# Reading a nanobody's interface on a rhamnose-binding lectin, one mutant at a time

Our target was an L-rhamnose-binding lectin, CSL2-like isoform X2, from Eupercaria; the sequence shown may be one domain of it. Lectins of this family recognize sugars such as L-rhamnose. Every structure and every outcome in this talk was computed by a model; none was measured at the bench.

Target sequence: MLHFRLITTLFLTATCSLMTAVVSTERVVTCDNRFNIHRLSCDIGVISVQAALYGRADNVTCSEGRPAEQLQNTQCSQDGTKDILKERCDGKKMCELNMQLVRTSEPCFHTYKYLETNYTCFPAS

The site combined two stretches of the target. One was a loop holding N33, R34, F35 and I37, which offered a positive charge beside exposed aromatic and greasy surface. The other ran from the strand residues E96 and L97 through N98 to the helical residues Q100 and L101. R88, on a helix, added a second positive charge.

The binder was a nanobody, a single antibody domain that reads its target mostly through three loops, CDR1 to CDR3. Positions are counted straight along the chain.

Starting nanobody: QVQLVESGGGLVQAGGSLRLSCAASGSTSRILISGWYRQAPGKQRELVAAIDKDGEIKYADSVKGRFTLSRDNAKNTVYLQMNSLKPEDTAVYYCNVILDGLYWGQGTQVTVSS

This is the structural model for those sequences.
């Protein structure tokens, strides 16, 4: 799994200067294998899913050992994937999913797919 | 929901064998995948072996030829036969099942002494 964090710090003065908004953005990618586990976690705060893709949007992600014809369709996307990830993961500190729990349709025959989720970790109230 | 009971861990000398068992109870008819993961100190939890509902088995490369996963559907139990054990197999072994989410056992310690 690959993690990329973006931290944004706002400088506020006076009465609100201690309200530093720390928003970390995480990206998780899991190749489509029924034994693979897609894992979201927050060290601080809880999960808020921002985007999710089950399909293929480029020809390099999860490409090792795959024939080129399985990588060519970069317009492959399952409808409703974000809603599934939000329903299962939003508000949790940790969320693990198997690929079979996310797949609801066949968006593109003969394309090797992956699950990609972008999420943030928000402070818990 | 399912509950998982692991057994069979312990201390063994290198070259020895152990057999781990994981008995599942509860709503077991919808289990999609059953298997074993392990976690050594300071390392991430890694797949050891897993079996799906159709009987297809995946093994980690580091255990192929030494470990055998099997399933007794009548008892809702999966077994991990661990042969030719090495010190690098030392870890906490966790049973895992997947149905409407992921369920984990409590872990059983396997220690392989040289």
């Amino acid at each position: 799994m690959l993690h990329f964090r973006l931290i944004t710090t706002l400088f506020l003065t006076a009465t609100c200067s201690l309200m530093t908004a720390v928003v970390s953005t995480e990206r998780v990618v899991t190749c489509d294998n029924r034994f693979n586990i897609h894992r979201l976690s927050c060290d601080i705060g809880v999960i808020s899913v921002q985007a999710a893709l089950y399909g293929r949007a480029d020809n390099v992600t999860c490409s090792e050992g795959r024939p080129a014809e399985q990588l060519q369709n970069t317009q492959c996307s399952q409808d409703g994937t974000k809603d599934i990830l939000k329903e299962r993961c939003d508000g949790k500190k940790m969320c693990e999913l198997n690929m079979q729990l996310v797949r609801t349709s066949e968006p593109c025959f003969h394309t090797y797919k992956y699950l990609e989720t972008n999420y943030t970790c928000f402070p818990a109230s | 929901q399912v509950q998982l009971v692991e057994s069979g861990g312990g201390l063994v000398q290198a070259g020895g064998s152990l057999r781990l068992s994981c008995a599942a109870s509860g709503s077991t008819s919808r289990i999609l995948i059953s298997g074993w993961y392990r976690q050594a100190p300071g390392k991430q939890r890694e797949l050891v072996a897993a079996i799906d509902k159709d009987g297809e088995i995946k093994y980690a490369d580091s255990v192929k030829g030494r470990f055998t996963l099997s399933r007794d559907n009548a008892k809702n139990t999966v077994y991990l036969q661990m042969n030719s054990l090495k010190p690098e197999d030392t870890a906490v072994y966790y049973c895992n099942v997947i149905l409407d989410g992921l369920y984990w056992g409590q872990g059983t310690q396997v220690t392989v002494s040289s």

In the starting model, CDR2 covered the target's R34 and F35: A50, D52 and K58 lay against F35, while D52 and E56 formed salt bridges with R34. I33 of CDR1 touched the same pair, and L32 rested on Q100. In CDR3, I98 met N98, the backbone of D100 hydrogen-bonded to R88, and L102 sat over I37, E96 and L97. Framework residues Y37 and W104 both reached I37, and W104 also hydrogen-bonded to E96. This was our first incumbent.

## 1. I to V at position 33

Put simply, I to V at position 33 in CDR1 was predicted to make this binder stick to the target just as before. I33 had touched the target's R34 and F35; V33 kept only F35. Both side chains are greasy, and the slightly smaller one probably still suited the aromatic F35. The starting design remained the incumbent.

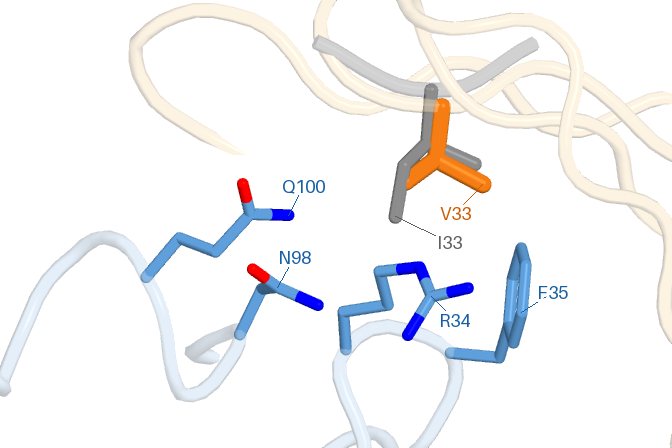
The I to V mutation at position 33, with the old side chain in gray, the new one in orange, and the target's R34, F35, N98 and Q100 in blue. Dashes in these pictures mark polar contacts in a single prediction; a bond that most other predictions lack is treated as absent in the text.

## 2. L to A at position 99

For the mutant with L to A at position 99 in CDR3, predicted affinity for the target was similar to the incumbent's. L99 had made only marginal contact with the target's L101, and A99 did the same. Removing most of a greasy side chain probably cost little because so little of it was in use. The incumbent stayed.

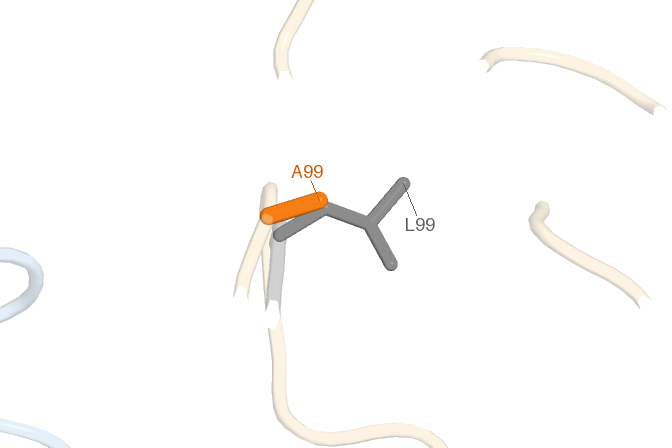
The L to A mutation at position 99, where no target residue is close enough to be drawn.

## 3. K to T at position 58

Binding to the target after K to T at position 58 in CDR2 was predicted, tentatively, to be reduced. K58 had laid its long side chain against the target's F35. T58 could not be placed with confidence, so its contacts are unknown. A likely reason for the loss is that threonine is shorter and offers less surface to the ring. The incumbent stayed.

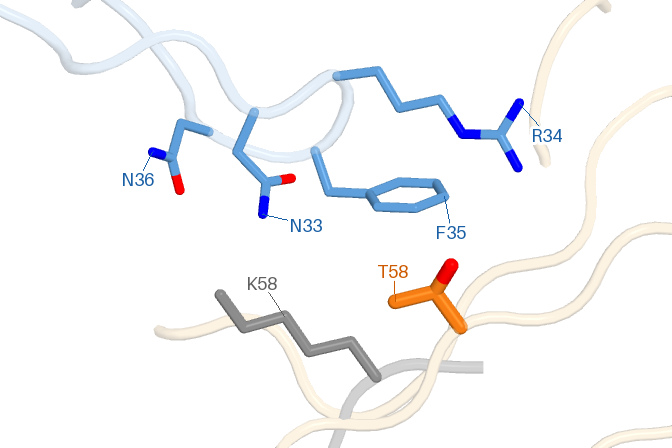
The K to T mutation at position 58, with the target's N33, R34, F35 and N36.

## 4. D to S at position 100

Put simply, D to S at position 100 in CDR3 was predicted to make this binder stick to the target less tightly. D100 had hydrogen-bonded to the target's R88 through its backbone, a bond that serine could in principle also make, but the model gave S100 no reliable placement. Perhaps the acid's negative charge also helped, near a positively charged arginine. The mutant was set aside.

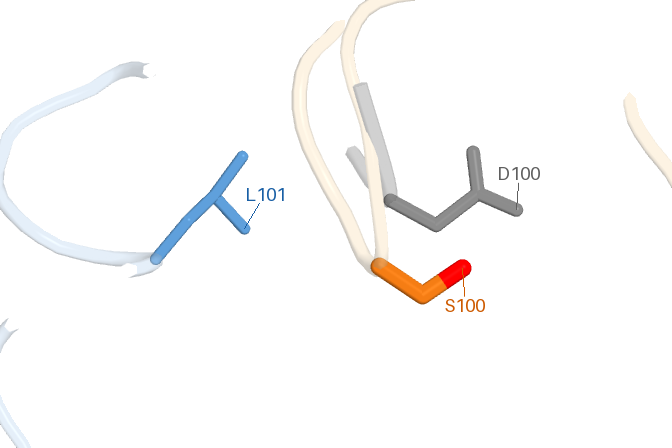
The D to S mutation at position 100, with the target's L101.

## 5. D to G at position 100 with L to F at position 102

The mutant carrying both D to G at position 100 and L to F at position 102 had a predicted affinity far lower than the incumbent's. Before the change, D100 held R88 through its backbone, and L102 covered the target's I37, E96 and L97. Neither replacement was modelled confidently. Glycine removed a charged side chain and phenylalanine added bulk, but with both changed at once, the loss cannot be assigned to either. The incumbent stayed.

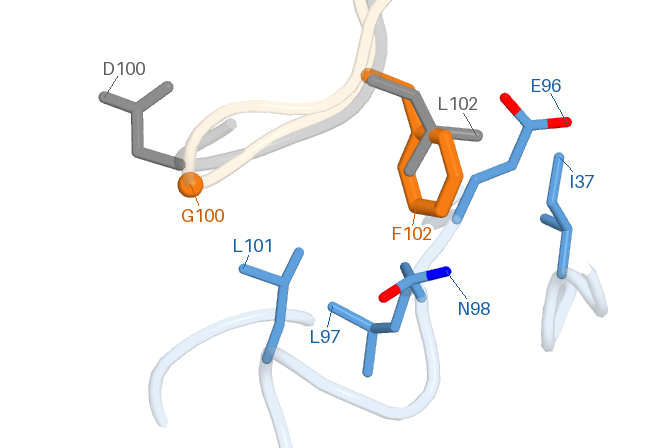
The D to G and L to F mutations at positions 100 and 102, laid onto the earlier design's pose, with the target's I37, E96, L97, N98 and L101.

## 6. D to R at position 100

Binding to the target after D to R at position 100 was predicted, tentatively, to be reduced. The starting contact was again the backbone hydrogen bond to R88, and again the new side chain had no dependable position. Here the charge was reversed, so an arginine now faced the neighborhood of the target's own arginine; repulsion may have contributed. The incumbent was unchanged.

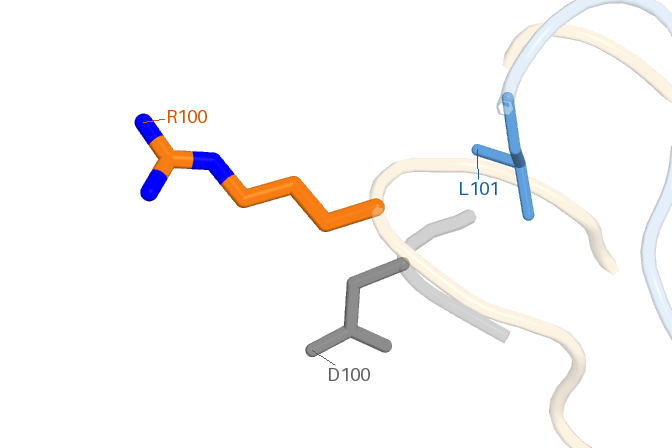
The D to R mutation at position 100, with the target's L101.

## 7. A to F at position 50

Put simply, A to F at position 50 in CDR2 was predicted to make this binder stick to the target much less tightly. A50 was a small residue resting on the target's F35. One might hope for ring-on-ring contact from phenylalanine, but F50 had no trustworthy pose. The likeliest explanation is size: alanine fitted a space that a large ring did not. The incumbent stayed.

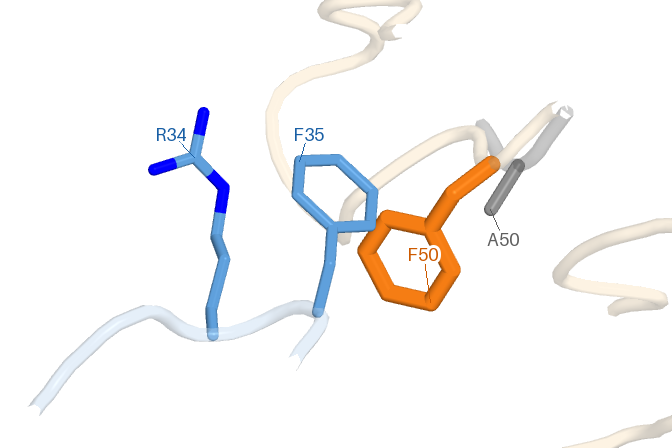
The A to F mutation at position 50, laid onto the earlier design's pose, with the target's R34 and F35.

## 8. D to A at position 52

For the mutant with D to A at position 52 in CDR2, predicted affinity for the target was far higher than the incumbent's. D52 had touched R34 and F35 and formed a salt bridge with R34. A52 kept both contacts but gave up the charge. Nearby, the binder's D54 picked up a salt bridge with R34 and E56 came to rest on F35, while I33 lost its touch on R34. Perhaps D52 had been one acid too many around a single arginine. This mutant became the incumbent.

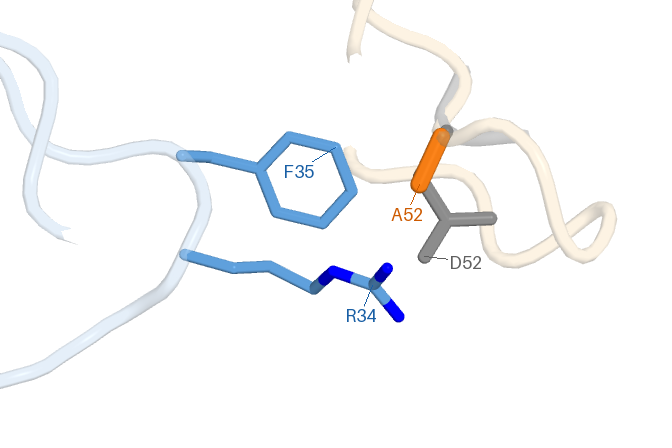
The D to A mutation at position 52, with the target's R34 and F35.

## 9. L to V at position 102

Binding to the target after L to V at position 102 in CDR3 was predicted, tentatively, to be improved. V102 touched the same target residues as L102 had: I37, E96 and L97. The binder's W104 now rested against E96 as well as I37. A slightly smaller greasy side chain may have let the neighboring tryptophan settle closer. The valine was carried forward in the new incumbent.

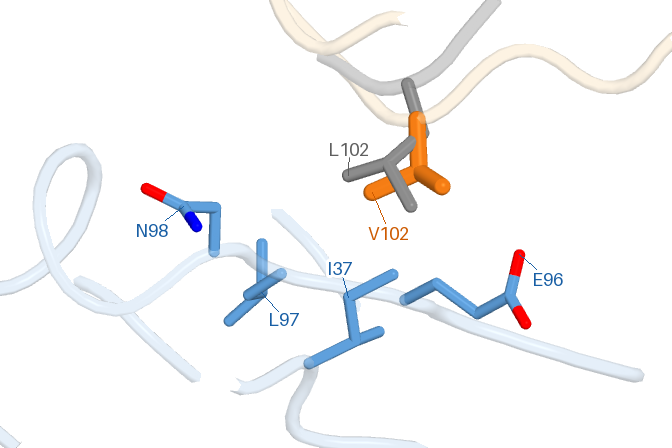
The L to V mutation at position 102, with the target's I37, E96, L97 and N98.

## 10. T to V at position 28

Put simply, T to V at position 28 in CDR1 was predicted to make this binder stick to the target just as before. Neither T28 nor V28 made a lasting contact with the target. Trading a polar side chain for a greasy one of similar size probably mattered little away from the interface. The incumbent stayed.

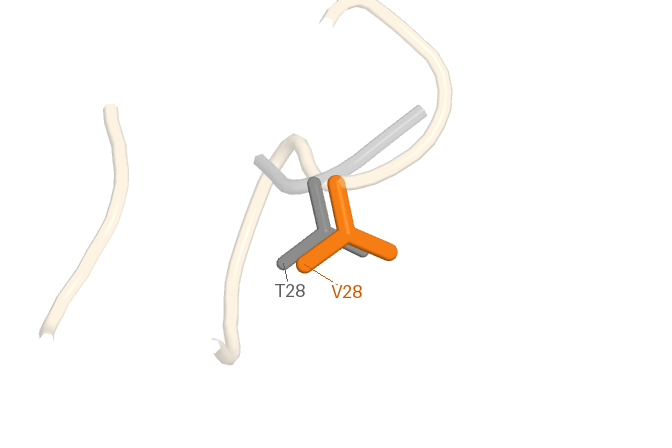
The T to V mutation at position 28, where no target residue is close enough to be drawn.

## 11. N to S at position 96 with L to I at position 99

The mutant with N to S at position 96 and L to I at position 99, both in CDR3, had a predicted affinity lower than the incumbent's. N96 had only grazed the target's I37, and S96 lost even that; position 99 kept its faint contact with L101. More tellingly, V102 no longer rested on L97. The loop may have shifted slightly, but the pair leaves the responsible mutation unresolved. The incumbent stayed.

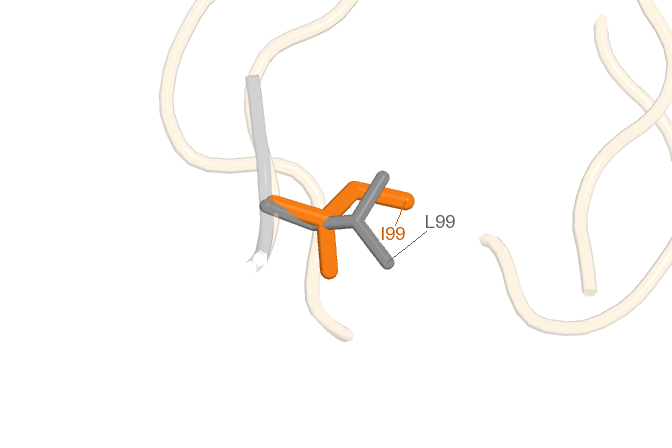
The L to I mutation at position 99, where no target residue is close enough to be drawn.

## 12. A to Y at position 50 with I to W at position 98

Binding to the target after A to Y at position 50 and I to W at position 98 was predicted, tentatively, to be greatly reduced. A50 had rested on F35 and I98 on the target's N98; neither new side chain was placed with confidence. Both mutations swapped a smaller residue for a large aromatic one. Excess bulk is a reasonable suspect, though the shares of blame are unknown. The incumbent stayed.

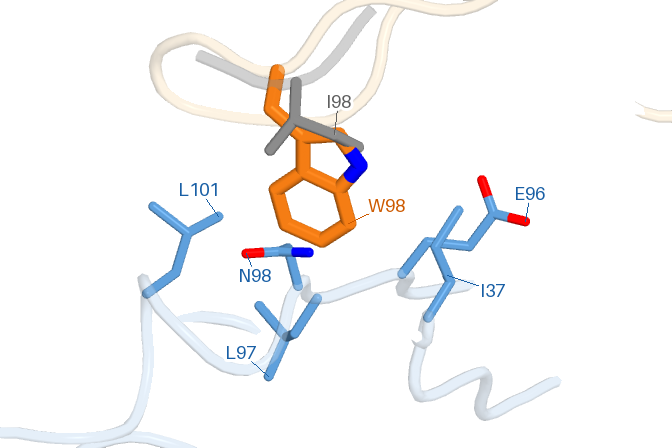
The I to W mutation at position 98, laid onto the earlier design's pose, with the target's I37, E96, L97, N98 and L101.

## 13. I to G at position 57 with V to A at position 102

Put simply, I to G at position 57 in CDR2 and V to A at position 102 together were predicted to make this binder stick to the target much less tightly. Position 57 skimmed F35 both before and after. At 102, alanine kept E96 but lost I37 and L97, plausibly because it was too small to cover them. Glycine may also have loosened CDR2, so the cause stays shared. The incumbent stayed.

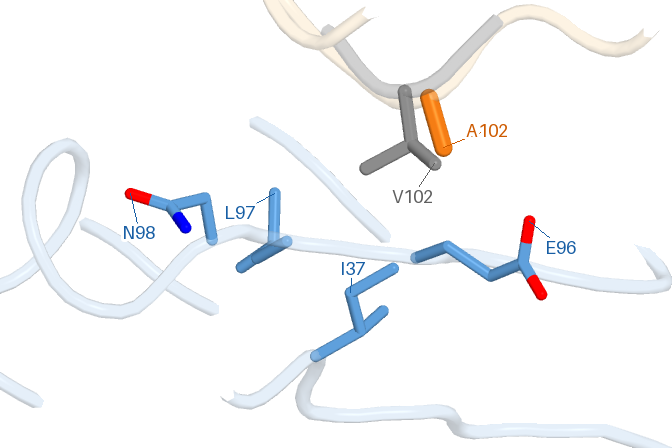
The V to A mutation at position 102, with the target's I37, E96, L97 and N98.

## 14. V to W at position 102

For the mutant with V to W at position 102, predicted affinity for the target was far lower than the incumbent's. V102 had covered I37, E96 and L97; W102 had no confident placement. This mutation stood alone, so the loss belongs to it, and the probable reason is that tryptophan was too large for the space valine filled. The incumbent stayed.

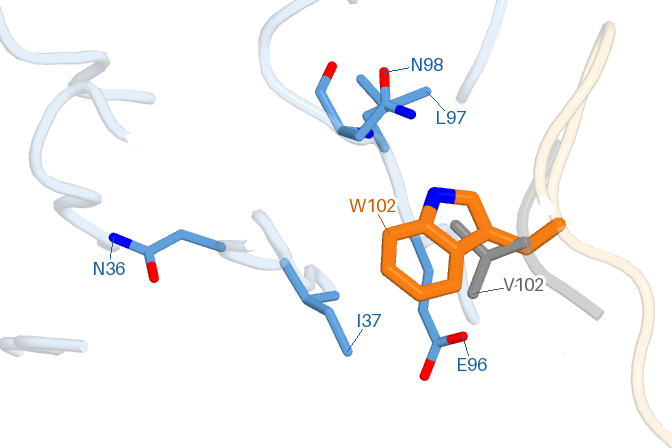
The V to W mutation at position 102, with the target's N36, I37, E96, L97 and N98.

## 15. K to S at position 53 with L to A at position 99

Binding to the target after K to S at position 53 in CDR2 and L to A at position 99 was predicted, tentatively, to be improved. Position 53 had no stable contact before or after, and position 99 still only brushed L101. The one gain was elsewhere: the binder's L32 rested on Q100. These contacts do not really explain the result. L to A at 99 had been neutral alone in an earlier background, which hints at K to S without proving it. The double mutant became the incumbent.

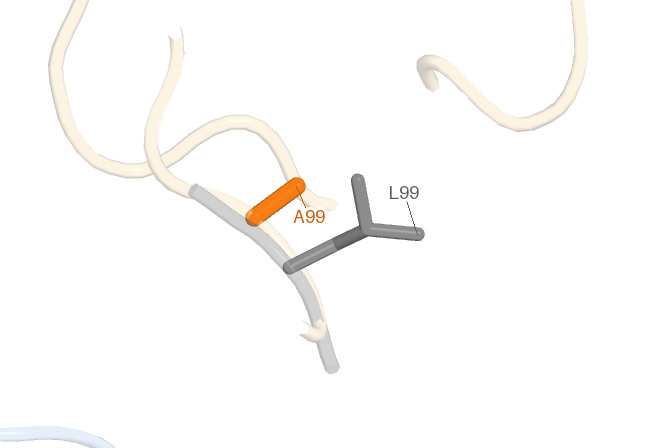
The L to A mutation at position 99, where no target residue is close enough to be drawn.

## 16. L to Q at position 32 with A to W at position 50

Put simply, L to Q at position 32 and A to W at position 50 together were predicted to make this binder stick to the target much less tightly. L32 had rested on Q100 and A50 on F35; neither replacement had a confident pose. The tryptophan again put a bulky ring where alanine had been, but the polar glutamine changed too, so the loss cannot be divided. The incumbent stayed.

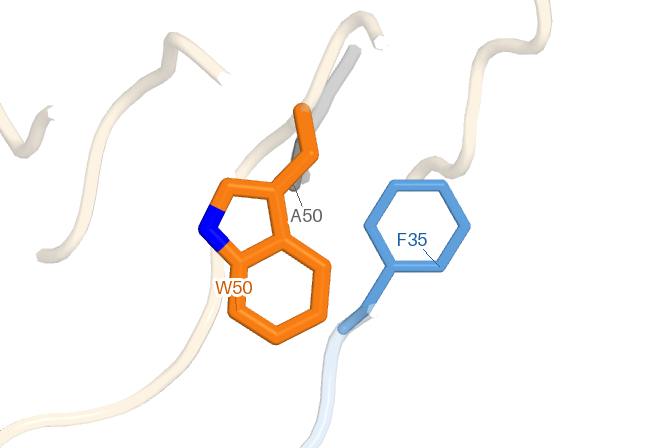
The A to W mutation at position 50, with the target's F35.

## What this target wants from a binder

The best design overall was therefore the mutant from the fifteenth trial, carrying D52A, K53S, L99A and L102V. It was predicted to bind far better than the starting nanobody.

Final nanobody: QVQLVESGGGLVQAGGSLRLSCAASGSTSRILISGWYRQAPGKQRELVAAIASDGEIKYADSVKGRFTLSRDNAKNTVYLQMNSLKPEDTAVYYCNVIADGVYWGQGTQVTVSS

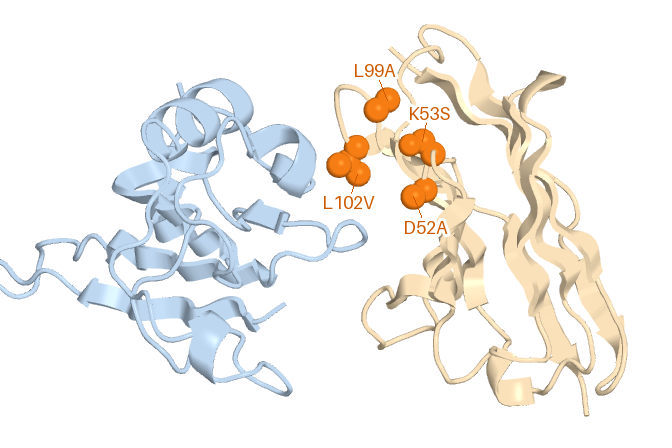
The whole final complex, with the target in pale blue, the binder in pale orange, and the side chains that differ from the start as orange spheres.

Around the target's F35, the predictions favored a small residue at position 50: phenylalanine alone was heavily penalized, and tyrosine and tryptophan fared no better in pairs. They favored lysine over threonine at 58, and accepted isoleucine or valine at 33.

For R34, they favored acids at 54 and 56, with uncharged alanine at 52. More negative charge was not better here.

Over I37, E96 and L97, they favored a mid-sized greasy residue at 102. Valine beat leucine and tryptophan failed badly; phenylalanine and alanine also appeared in poor mutants, though never alone. W104 supported this patch, and was never varied.

Near R88, they favored keeping aspartate at 100, since serine and arginine each lost ground alone and glycine did so in a pair. Positions 28 and 99 looked more forgiving, although isoleucine at 99 appeared in a weaker pair. The benefit of serine at 53 remains a suggestion until it is tried by itself.